# Reading the interface between a minibinder and a HEPN domain protein

The target is a bacterial HEPN domain-containing protein, or possibly one domain of it: MIEPLGYLDFAKEILDSIPITEIKIRTAVNRAYYAVYLYAADKYSQAKGNDPSIEAIIRSHARFIKELKLEASQPLQTLGNQLNDLKQDREKADYEYRANVSKNSAQKSYFQALHIKQTVDTAFSSFIG

The starting design is a 90-residue minibinder: SNKPLGELPEEEKHQAMVDFLLDLYEKKGPKKKTGEQEKIEEQADKEAAQALEAGDLDLAAATLYNYYKQLIDPKIFDREMDKFLNEMNQ

The predicted pose of the binder on its target:
Amino acid sequence: MIEPLGYLDFAKEILDSIPITEIKIRTAVNRAYYAVYLYAADKYSQAKGNDPSIEAIIRSHARFIKELKLEASQPLQTLGNQLNDLKQDREKADYEYRANVSKNSAQKSYFQALHIKQTVDTAFSSFIG
Amino acid sequence: SNKPLGELPEEEKHQAMVDFLLDLYEKKGPKKKTGEQEKIEEQADKEAAQALEAGDLDLAAATLYNYYKQLIDPKIFDREMDKFLNEMNQ
């Protein structure tokens, strides 16, 4: 068993590695997105009582993001927007093999992921307990 | 004597990023803020201060980056960020 945020630590490790390559850069973006997606999905599921219907929602990235944007809570709407933006970075890194993904852009994606983790912690702090 | 930015230890690089973002915002942030921009600025200050008090320079930098991206002209912000990151990655 692993913790989702372990992938975020790994993304930073990849970005700091020598030699840096575009494959590593793209992998780091993928790992950073996946880390905070899983972290958000886990906290959301716990906040909803781990209902089986929530598992179906969180398996679809697009549906989970849509559900977050529909929440009455402003922090959850913010989280949905943040995840959606980072998901676009991940899709470019995964599928647009003819594009260029620079180390600079991946470092920006990593900063977005760190802030998403903080947004998750803020949005779900009242459900701990 | 000062080292080139890219040769600094990792913690000093994160501190340099925090300092850069604060300076960029002071120079290029909105001179006349909307109520929404004031709320974003207040949240940035609060969260960055908390991260700095915890000694988490990586989070402090990420926090300022993500809030100031919303407040500074996108073309200016992206250009200055790329210039800084290019120096740090050398």

The site is helical. The target's Tyr110, Phe111 and Leu114 form a hydrophobic patch beside Gln112, His115 and Gln118, met mainly by binder helix 3. Binder helix 4 faces the polar Lys103, Asn104, Gln107 and Lys108, while helix 1 reaches Lys12, Asp16 and Phe111.

Every structure and outcome here is computed, with nothing measured in a lab. Each mutant is made from and compared with the working design, the best one so far.

## Ala61→Lys

The binder's Ala61, in helix 3, only grazes the target's Phe111. What does a lysine here do to binding?

Predicted binding becomes weaker. Lys61 does rest against Phe111, but bringing a charge near a hydrophobic patch may cost more than the contact returns.

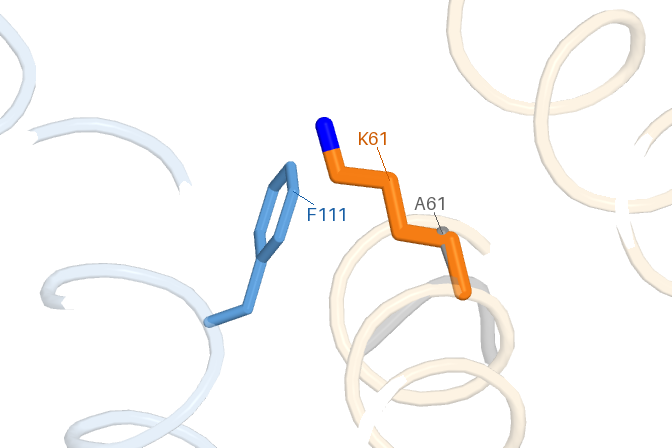
Ala61→Lys beside the target's Phe111, with the old side chain gray, the new one orange and the target blue. The close-ups each come from a single predicted structure, whose polar contacts are dashed; a bond that most other predictions lack is treated as absent in the text.

## Asn86→Leu

In binder helix 4, Asn86 hydrogen-bonds to the target's Asn104. Could leucine weaken the interaction?

Yes, the prediction is far weaker. Leu86 hardly meets Asn104, and the binder's Asp82 loses its own hydrogen bond to that residue. The target's amide seems to need polar partners.

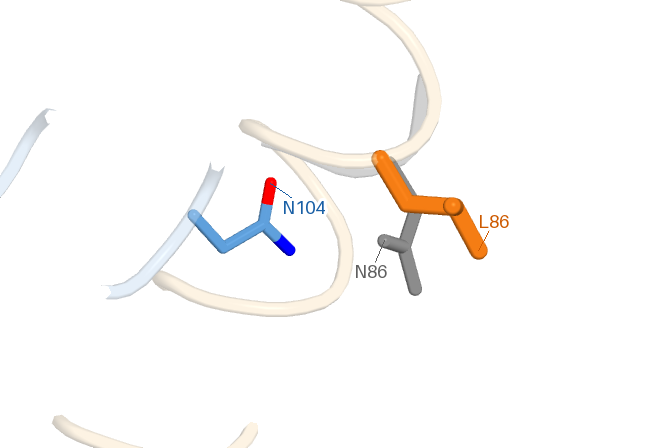
Asn86→Leu beside the target's Asn104.

## Asn66→Ser

Asn66, in binder helix 3, hydrogen-bonds to the backbone of the target's Phe111 and lies against Gln112 and His115. Does serine bring stronger binding?

Yes, predicted binding is stronger, and this mutant becomes the working design. Ser66 touches and hydrogen-bonds to His115, which the binder's Thr63 now also meets, while the binder's Asp58 loses its hydrogen bond to the target's Tyr110. Helix 3 may settle better against the histidine.

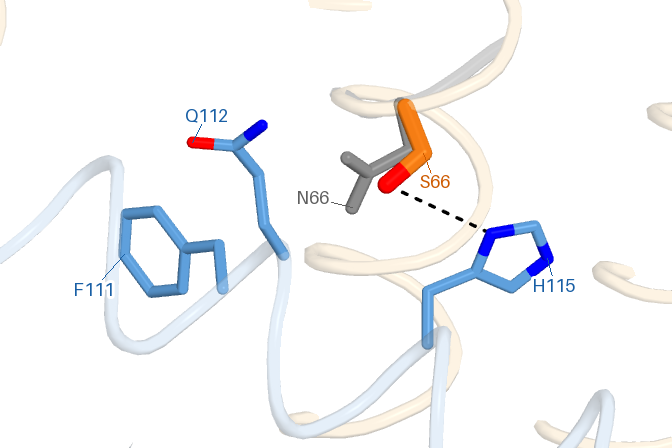
Asn66→Ser with the target's Phe111, Gln112 and His115.

## Leu85→Phe

Leu85, in binder helix 4, sits against the target's Asn104, Gln107 and Lys108. What follows from substituting phenylalanine?

Binding is predicted to weaken. Yet Phe85 keeps those neighbors and adds Phe111, the binder's Asp78 gains a salt bridge to Lys108, and its Asp82 gains a backbone hydrogen bond with Asn104. The contacts do not explain the loss.

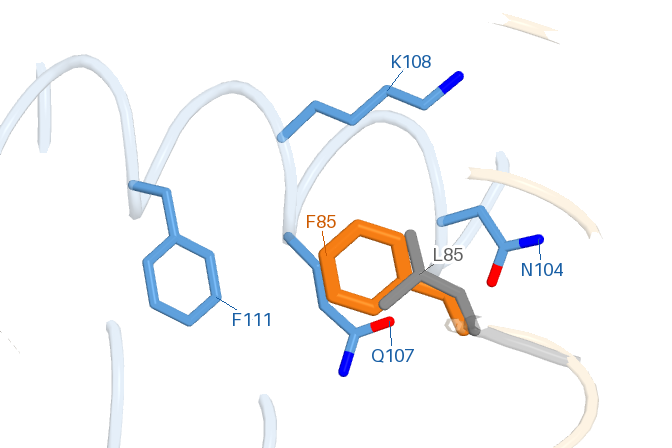
Leu85→Phe with the target's Asn104, Gln107, Lys108 and Phe111.

## Glu10→Asp/Tyr65→Asn/Leu85→Ile/Asn89→Asp

The binder's Glu10, in helix 1, pairs with the target's Lys12 near Asp16, and its Tyr65 covers Lys108 and Phe111. Its Leu85 and Asn89 line the polar stretch from Lys103 to Lys108. Could these substitutions weaken the interaction?

Yes, predicted binding falls sharply, and the binder cannot be placed reliably. Losing an aromatic ring and shortening a salt-bridging side chain might both hurt, but their effects cannot be separated from the rest.

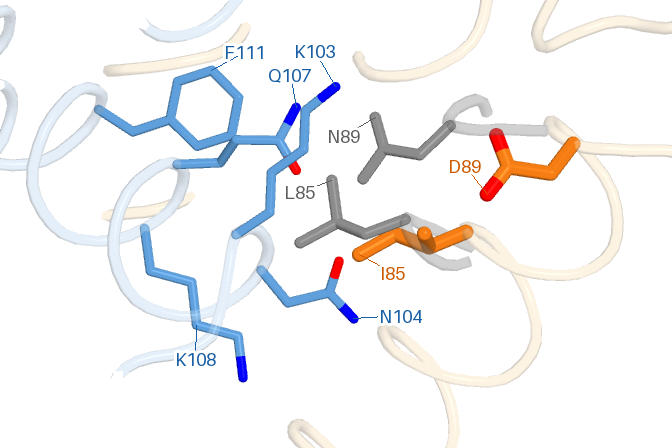
Leu85→Ile/Asn89→Asp laid onto the working design's pose, near the target's Lys103, Asn104, Gln107 and Lys108.

## Leu59→Trp/Ala62→Leu/Thr63→Val/Asp82→Ser

Along binder helix 3, Leu59 meets the target's Gln118, Ala62 meets Phe111 and Leu114, and Thr63 meets His115. Asp82, in helix 4, bonds to the target's Asn104 and Lys108. Does this mutant bind more strongly than the working design?

No, computed binding is far weaker, with no dependable arrangement of the complex. Crowding along helix 3 and removal of the Asp82 salt bridge are both plausible causes.

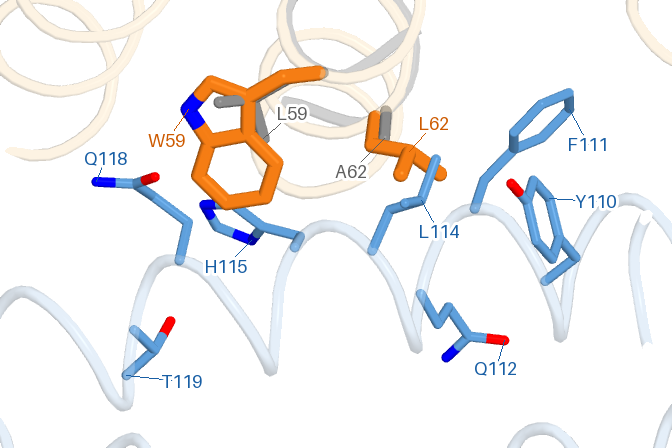
Leu59→Trp/Ala62→Leu laid onto the working design's pose, near the target's Phe111, Leu114, His115 and Gln118.

## Ala62→Gly

The methyl group of the binder's Ala62 nestles against the target's Phe111 and Leu114. What consequence does removing it have?

Predicted binding becomes much weaker. Gly62 only brushes Phe111 and His115, and new contacts from the binder's Glu47, Leu59 and Thr63 around the target's Leu114 and Gln118 do not compensate. Glycine probably leaves a hydrophobic gap, and may also loosen the helix.

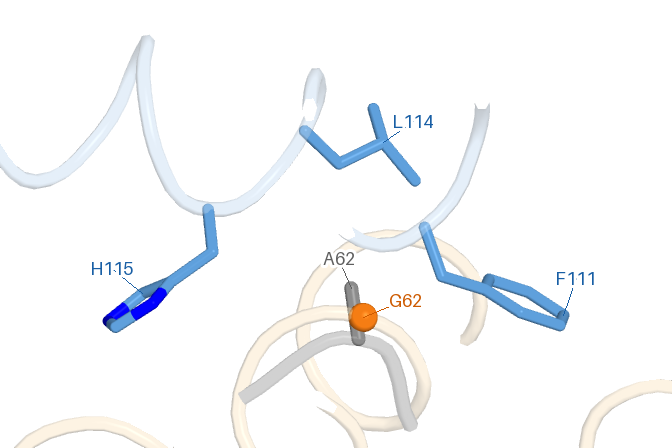
Ala62→Gly with the target's Phe111, Leu114 and His115.

## Asp58→Glu/Tyr65→Phe/Asn86→Asp/Gln90→Ala

The binder's Asp58, in helix 3, scarcely reaches the target's Lys12, Tyr110 and Leu114. Its Tyr65 lies on Lys108 and Phe111, its Asn86 bonds to Asn104, and its terminal Gln90 has no lasting contact. Could these substitutions weaken the interaction?

That is unlikely: they are predicted to strengthen it, and all enter the working design. Glu58 forms a salt bridge with Lys12 and leans on Leu114, Phe65 adds the target's Gln112, Asp86 keeps the hydrogen bond, and Ala90 stays free. The binder's Asp78 and Met81 also engage Lys108. Glutamate's longer reach may help, though no single substitution can be credited.

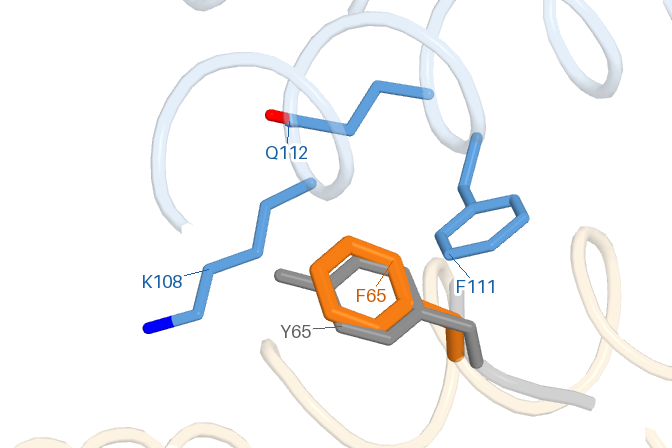
Tyr65→Phe with the target's Lys108, Phe111 and Gln112.

## Leu59→Phe

Leu59, early in binder helix 3, rests on the target's Gln118. Does phenylalanine make binding stronger?

No, modelled binding weakens. Phe59 still meets only Gln118, so the contacts offer no clear reason; the rigid ring may fit less comfortably.

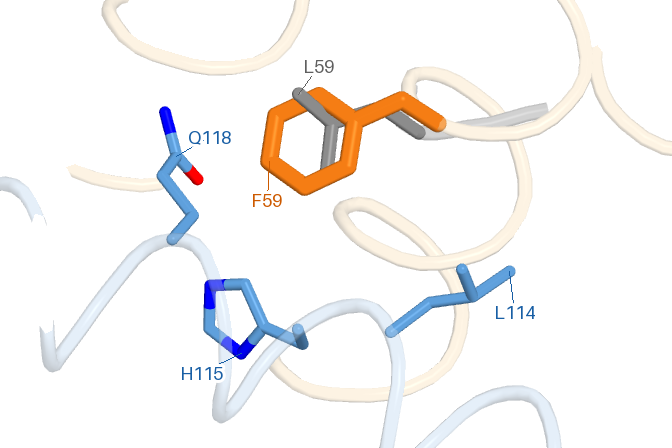
Leu59→Phe with the target's Leu114, His115 and Gln118.

## Asn89→Gln

At the end of binder helix 4, Asn89 touches the target's Lys103 and hydrogen-bonds to Asn104 and Gln107. What does lengthening it to glutamine do?

Binding is expected to weaken. Gln89 still touches Lys103, but the hydrogen bonds are gone. The extra methylene probably carries the amide out of position.

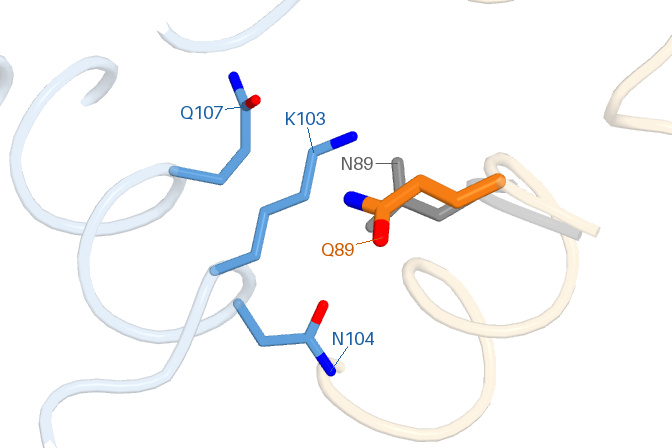
Asn89→Gln with the target's Lys103, Asn104 and Gln107.

## Glu47→His/Ser66→Arg/Met88→Pro/Asn89→Trp

The binder's Glu47, in helix 2, hydrogen-bonds to the target's His115, which Ser66 also touches. In binder helix 4, Met88 skims the target's Gln107, while Asn89 bonds to Asn104 and Gln107. Could this combination weaken the interaction?

Yes, and greatly so in the prediction, which yields no trustworthy placement. Proline may disrupt helix 4, tryptophan lacks asparagine's amide, and arginine may crowd His115, but none is tested alone.

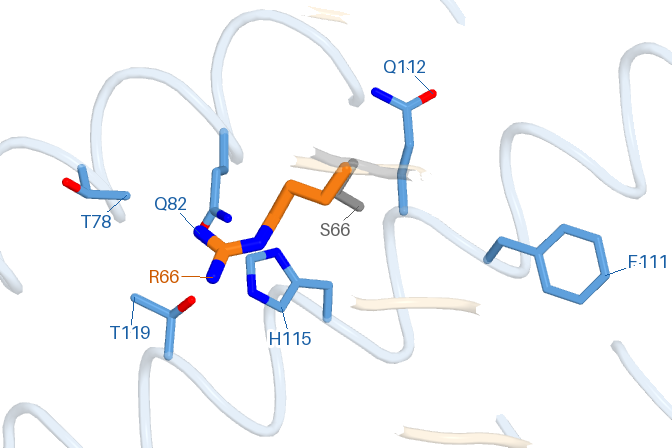
Ser66→Arg laid onto the working design's pose, near the target's Gln82, Phe111, Gln112 and His115.

## Tyr67→Phe

Tyr67, in binder helix 3, lies against the target's His115. Does dropping its hydroxyl bring stronger binding?

No, predicted binding about matches the working design, which keeps its tyrosine. Phe67 holds the same contact, suggesting that the hydroxyl contributes little.

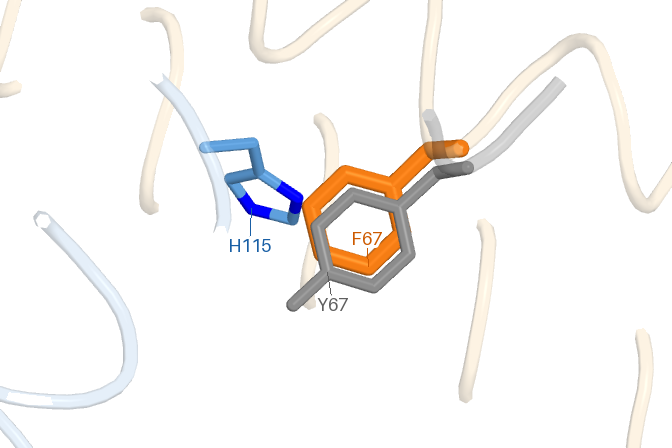
Tyr67→Phe beside the target's His115.

## Glu47→Asn/Glu58→Lys/Ala62→Glu/Asp82→Leu

The binder's Glu47 bonds to the target's His115, its Glu58 and Asp82 pair with Lys12 and Lys108, and its Ala62 sits on Phe111 and Leu114. What happens to binding when all are replaced?

It becomes far weaker in the prediction, and the complex is too uncertain to read contacts from. Removing acidic partners from the lysines could be responsible, as could pressing a charge into the hydrophobic patch.

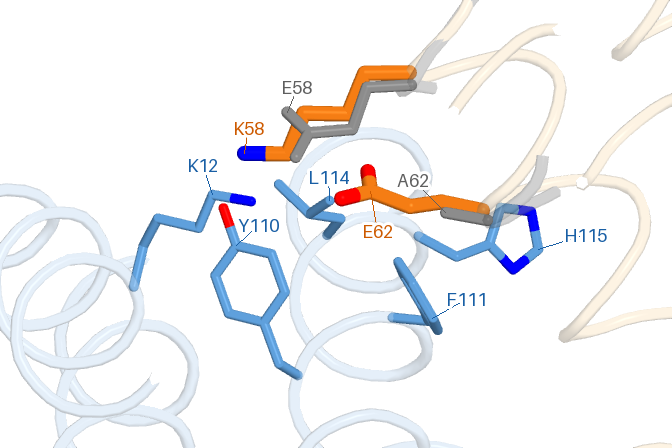
Glu58→Lys/Ala62→Glu laid onto the working design's pose, near the target's Lys12, Tyr110, Phe111 and Leu114.

## Ser66→Asp

The binder's Ser66 rests against the target's His115. Could aspartate weaken the interaction?

Probably not: computed binding stays similar, and serine is retained. Asp66 hydrogen-bonds to the target's Gln82 and His115, while the binder's Phe65 loses touch with Gln112. These changes may cancel. Since aspartate is about as large as asparagine, size alone is unlikely to explain serine's earlier gain.

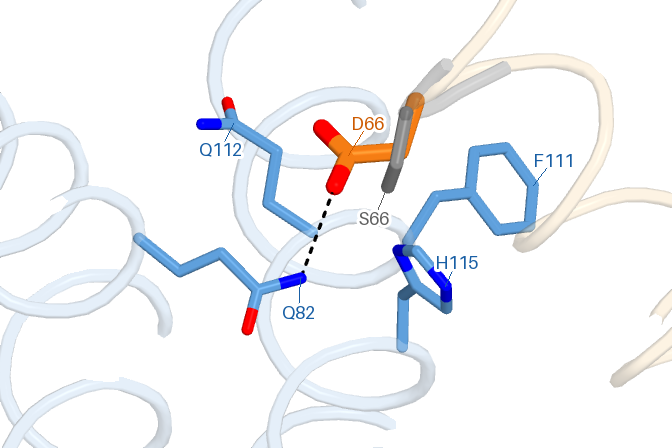
Ser66→Asp with the target's Gln82, Phe111, Gln112 and His115.

## Met17→Ile/Leu59→Val/Phe65→His/Lys69→Arg

Met17, in binder helix 1, touches the target's Phe111. In helix 3, Leu59 meets the target's Gln118, Phe65 spans Lys108, Phe111 and Gln112, and Lys69 just reaches Gln112. Does this mutant improve on the working design?

No, predicted binding weakens. The contacts survive, Arg69 settles on Gln112, His65 hydrogen-bonds to it, and the binder's Ser66 bonds to His115. The cause is unclear, though reduced hydrophobic burial might outweigh the new bonds.

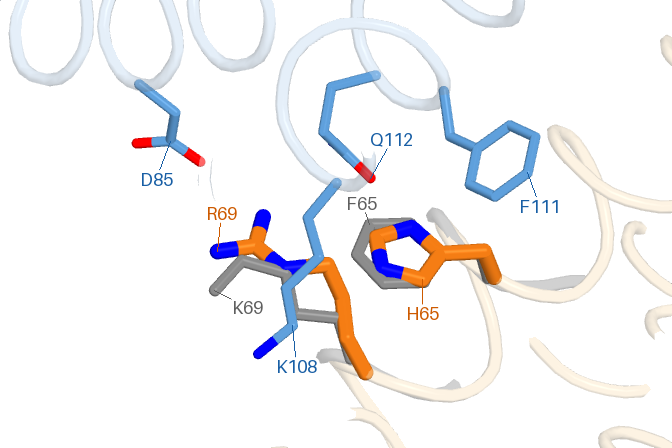
Phe65→His/Lys69→Arg with the target's Asp85, Lys108, Phe111 and Gln112.

## Glu58→Trp

The binder's Glu58 forms a salt bridge with the target's Lys12 and lies along Leu114. What consequence does tryptophan have?

Modelled binding becomes much weaker. Trp58 spreads over Tyr110, Phe111 and Leu114, but the salt bridge disappears. Extra hydrophobic contact apparently cannot replace an acid near Lys12, and the bulk may disturb the fit.

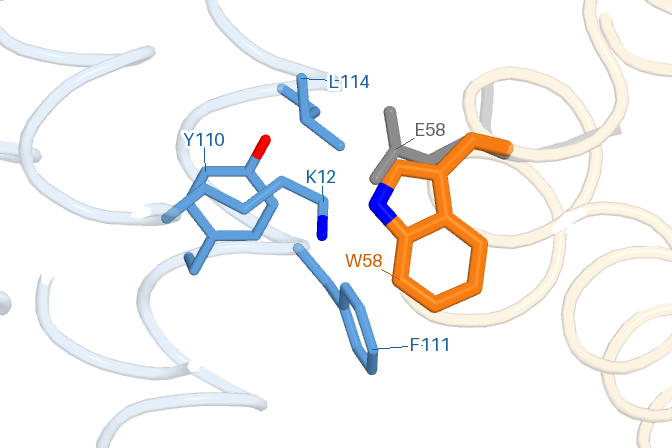
Glu58→Trp with the target's Lys12, Tyr110, Phe111 and Leu114.

## Glu36→Lys

Glu36, in binder helix 2, makes no persistent contact with the target. Could reversing its charge weaken the interaction?

That seems unlikely: predicted binding stays similar, and the substitution is not kept. The binder's Ser66 gains a hydrogen bond to the target's His115, but Lys36 itself is presumably too distant to matter.

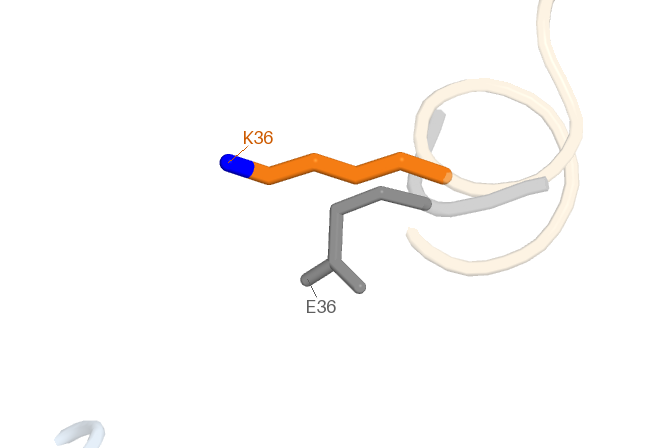
Glu36→Lys, with no target residue near enough to draw.

## Gly35→Lys/Ala62→Gly/Tyr67→Glu/Met81→Phe

The binder's Gly35, in helix 2, has no regular target partner. Its Ala62 meets the target's Phe111 and Leu114, its Tyr67 meets His115, and its Met81, in helix 4, meets Lys108. Do these substitutions bring stronger binding?

No, binding is predicted to weaken. Glu67 hydrogen-bonds to His115, Phe81 adds Phe111, and Lys35 stays clear, while Gly62 only skims the target. The missing methyl is a reasonable suspect, since Ala62→Gly alone hurts in an earlier working design.

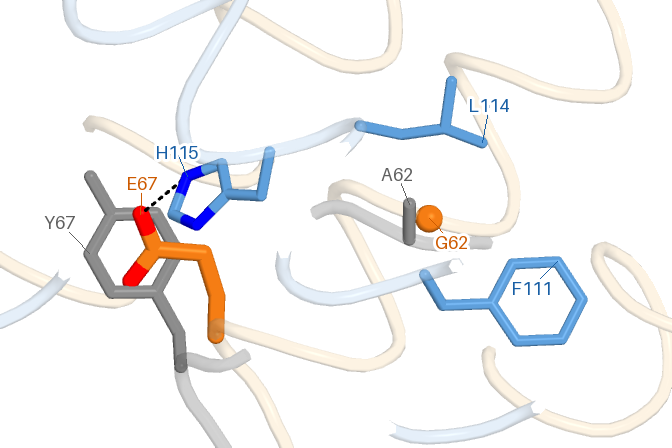
Ala62→Gly/Tyr67→Glu with the target's Phe111, Leu114 and His115.

## What does this target want from a binder?

The best design overall carries Asp58→Glu/Tyr65→Phe/Asn66→Ser/Asn86→Asp/Gln90→Ala. Its interface is modelled with confidence, and its predicted binding is far stronger than that of the starting design.

Its sequence is: SNKPLGELPEEEKHQAMVDFLLDLYEKKGPKKKTGEQEKIEEQADKEAAQALEAGDLELAAATLFSYYKQLIDPKIFDREMDKFLDEMNA

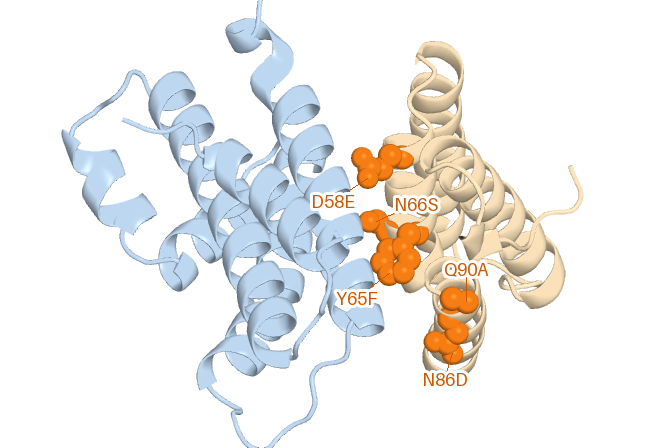
The final complex, with the target pale blue, the binder pale orange and side chains that differ from the start as orange spheres.

Over the target's Phe111 and Leu114, the predictions favor a close hydrophobic fit, with alanine at binder position 62, accompanied by Phe65 and Met17. Beside the target's His115, they favor serine or aspartate at 66 and accept tyrosine or phenylalanine at 67. Against the target's Gln118, leucine at 59 fares better than phenylalanine.

Around that center, they favor polar partners of suitable length. The binder's Glu58 faces the target's Lys12, and its Asp78 and Asp82 face Lys108. Short hydrogen-bonding side chains at 86 and 89 serve the target's Asn104, with Asn89 also reaching Gln107, and leucine is preferred to phenylalanine at nearby 85.

The predictions discourage glycine at 62, lysine at 61, tryptophan at 58, leucine at 86 and glutamine at 89. They also caution against adding contacts for their own sake, since several mutants touch more of the target and are still predicted to bind less well.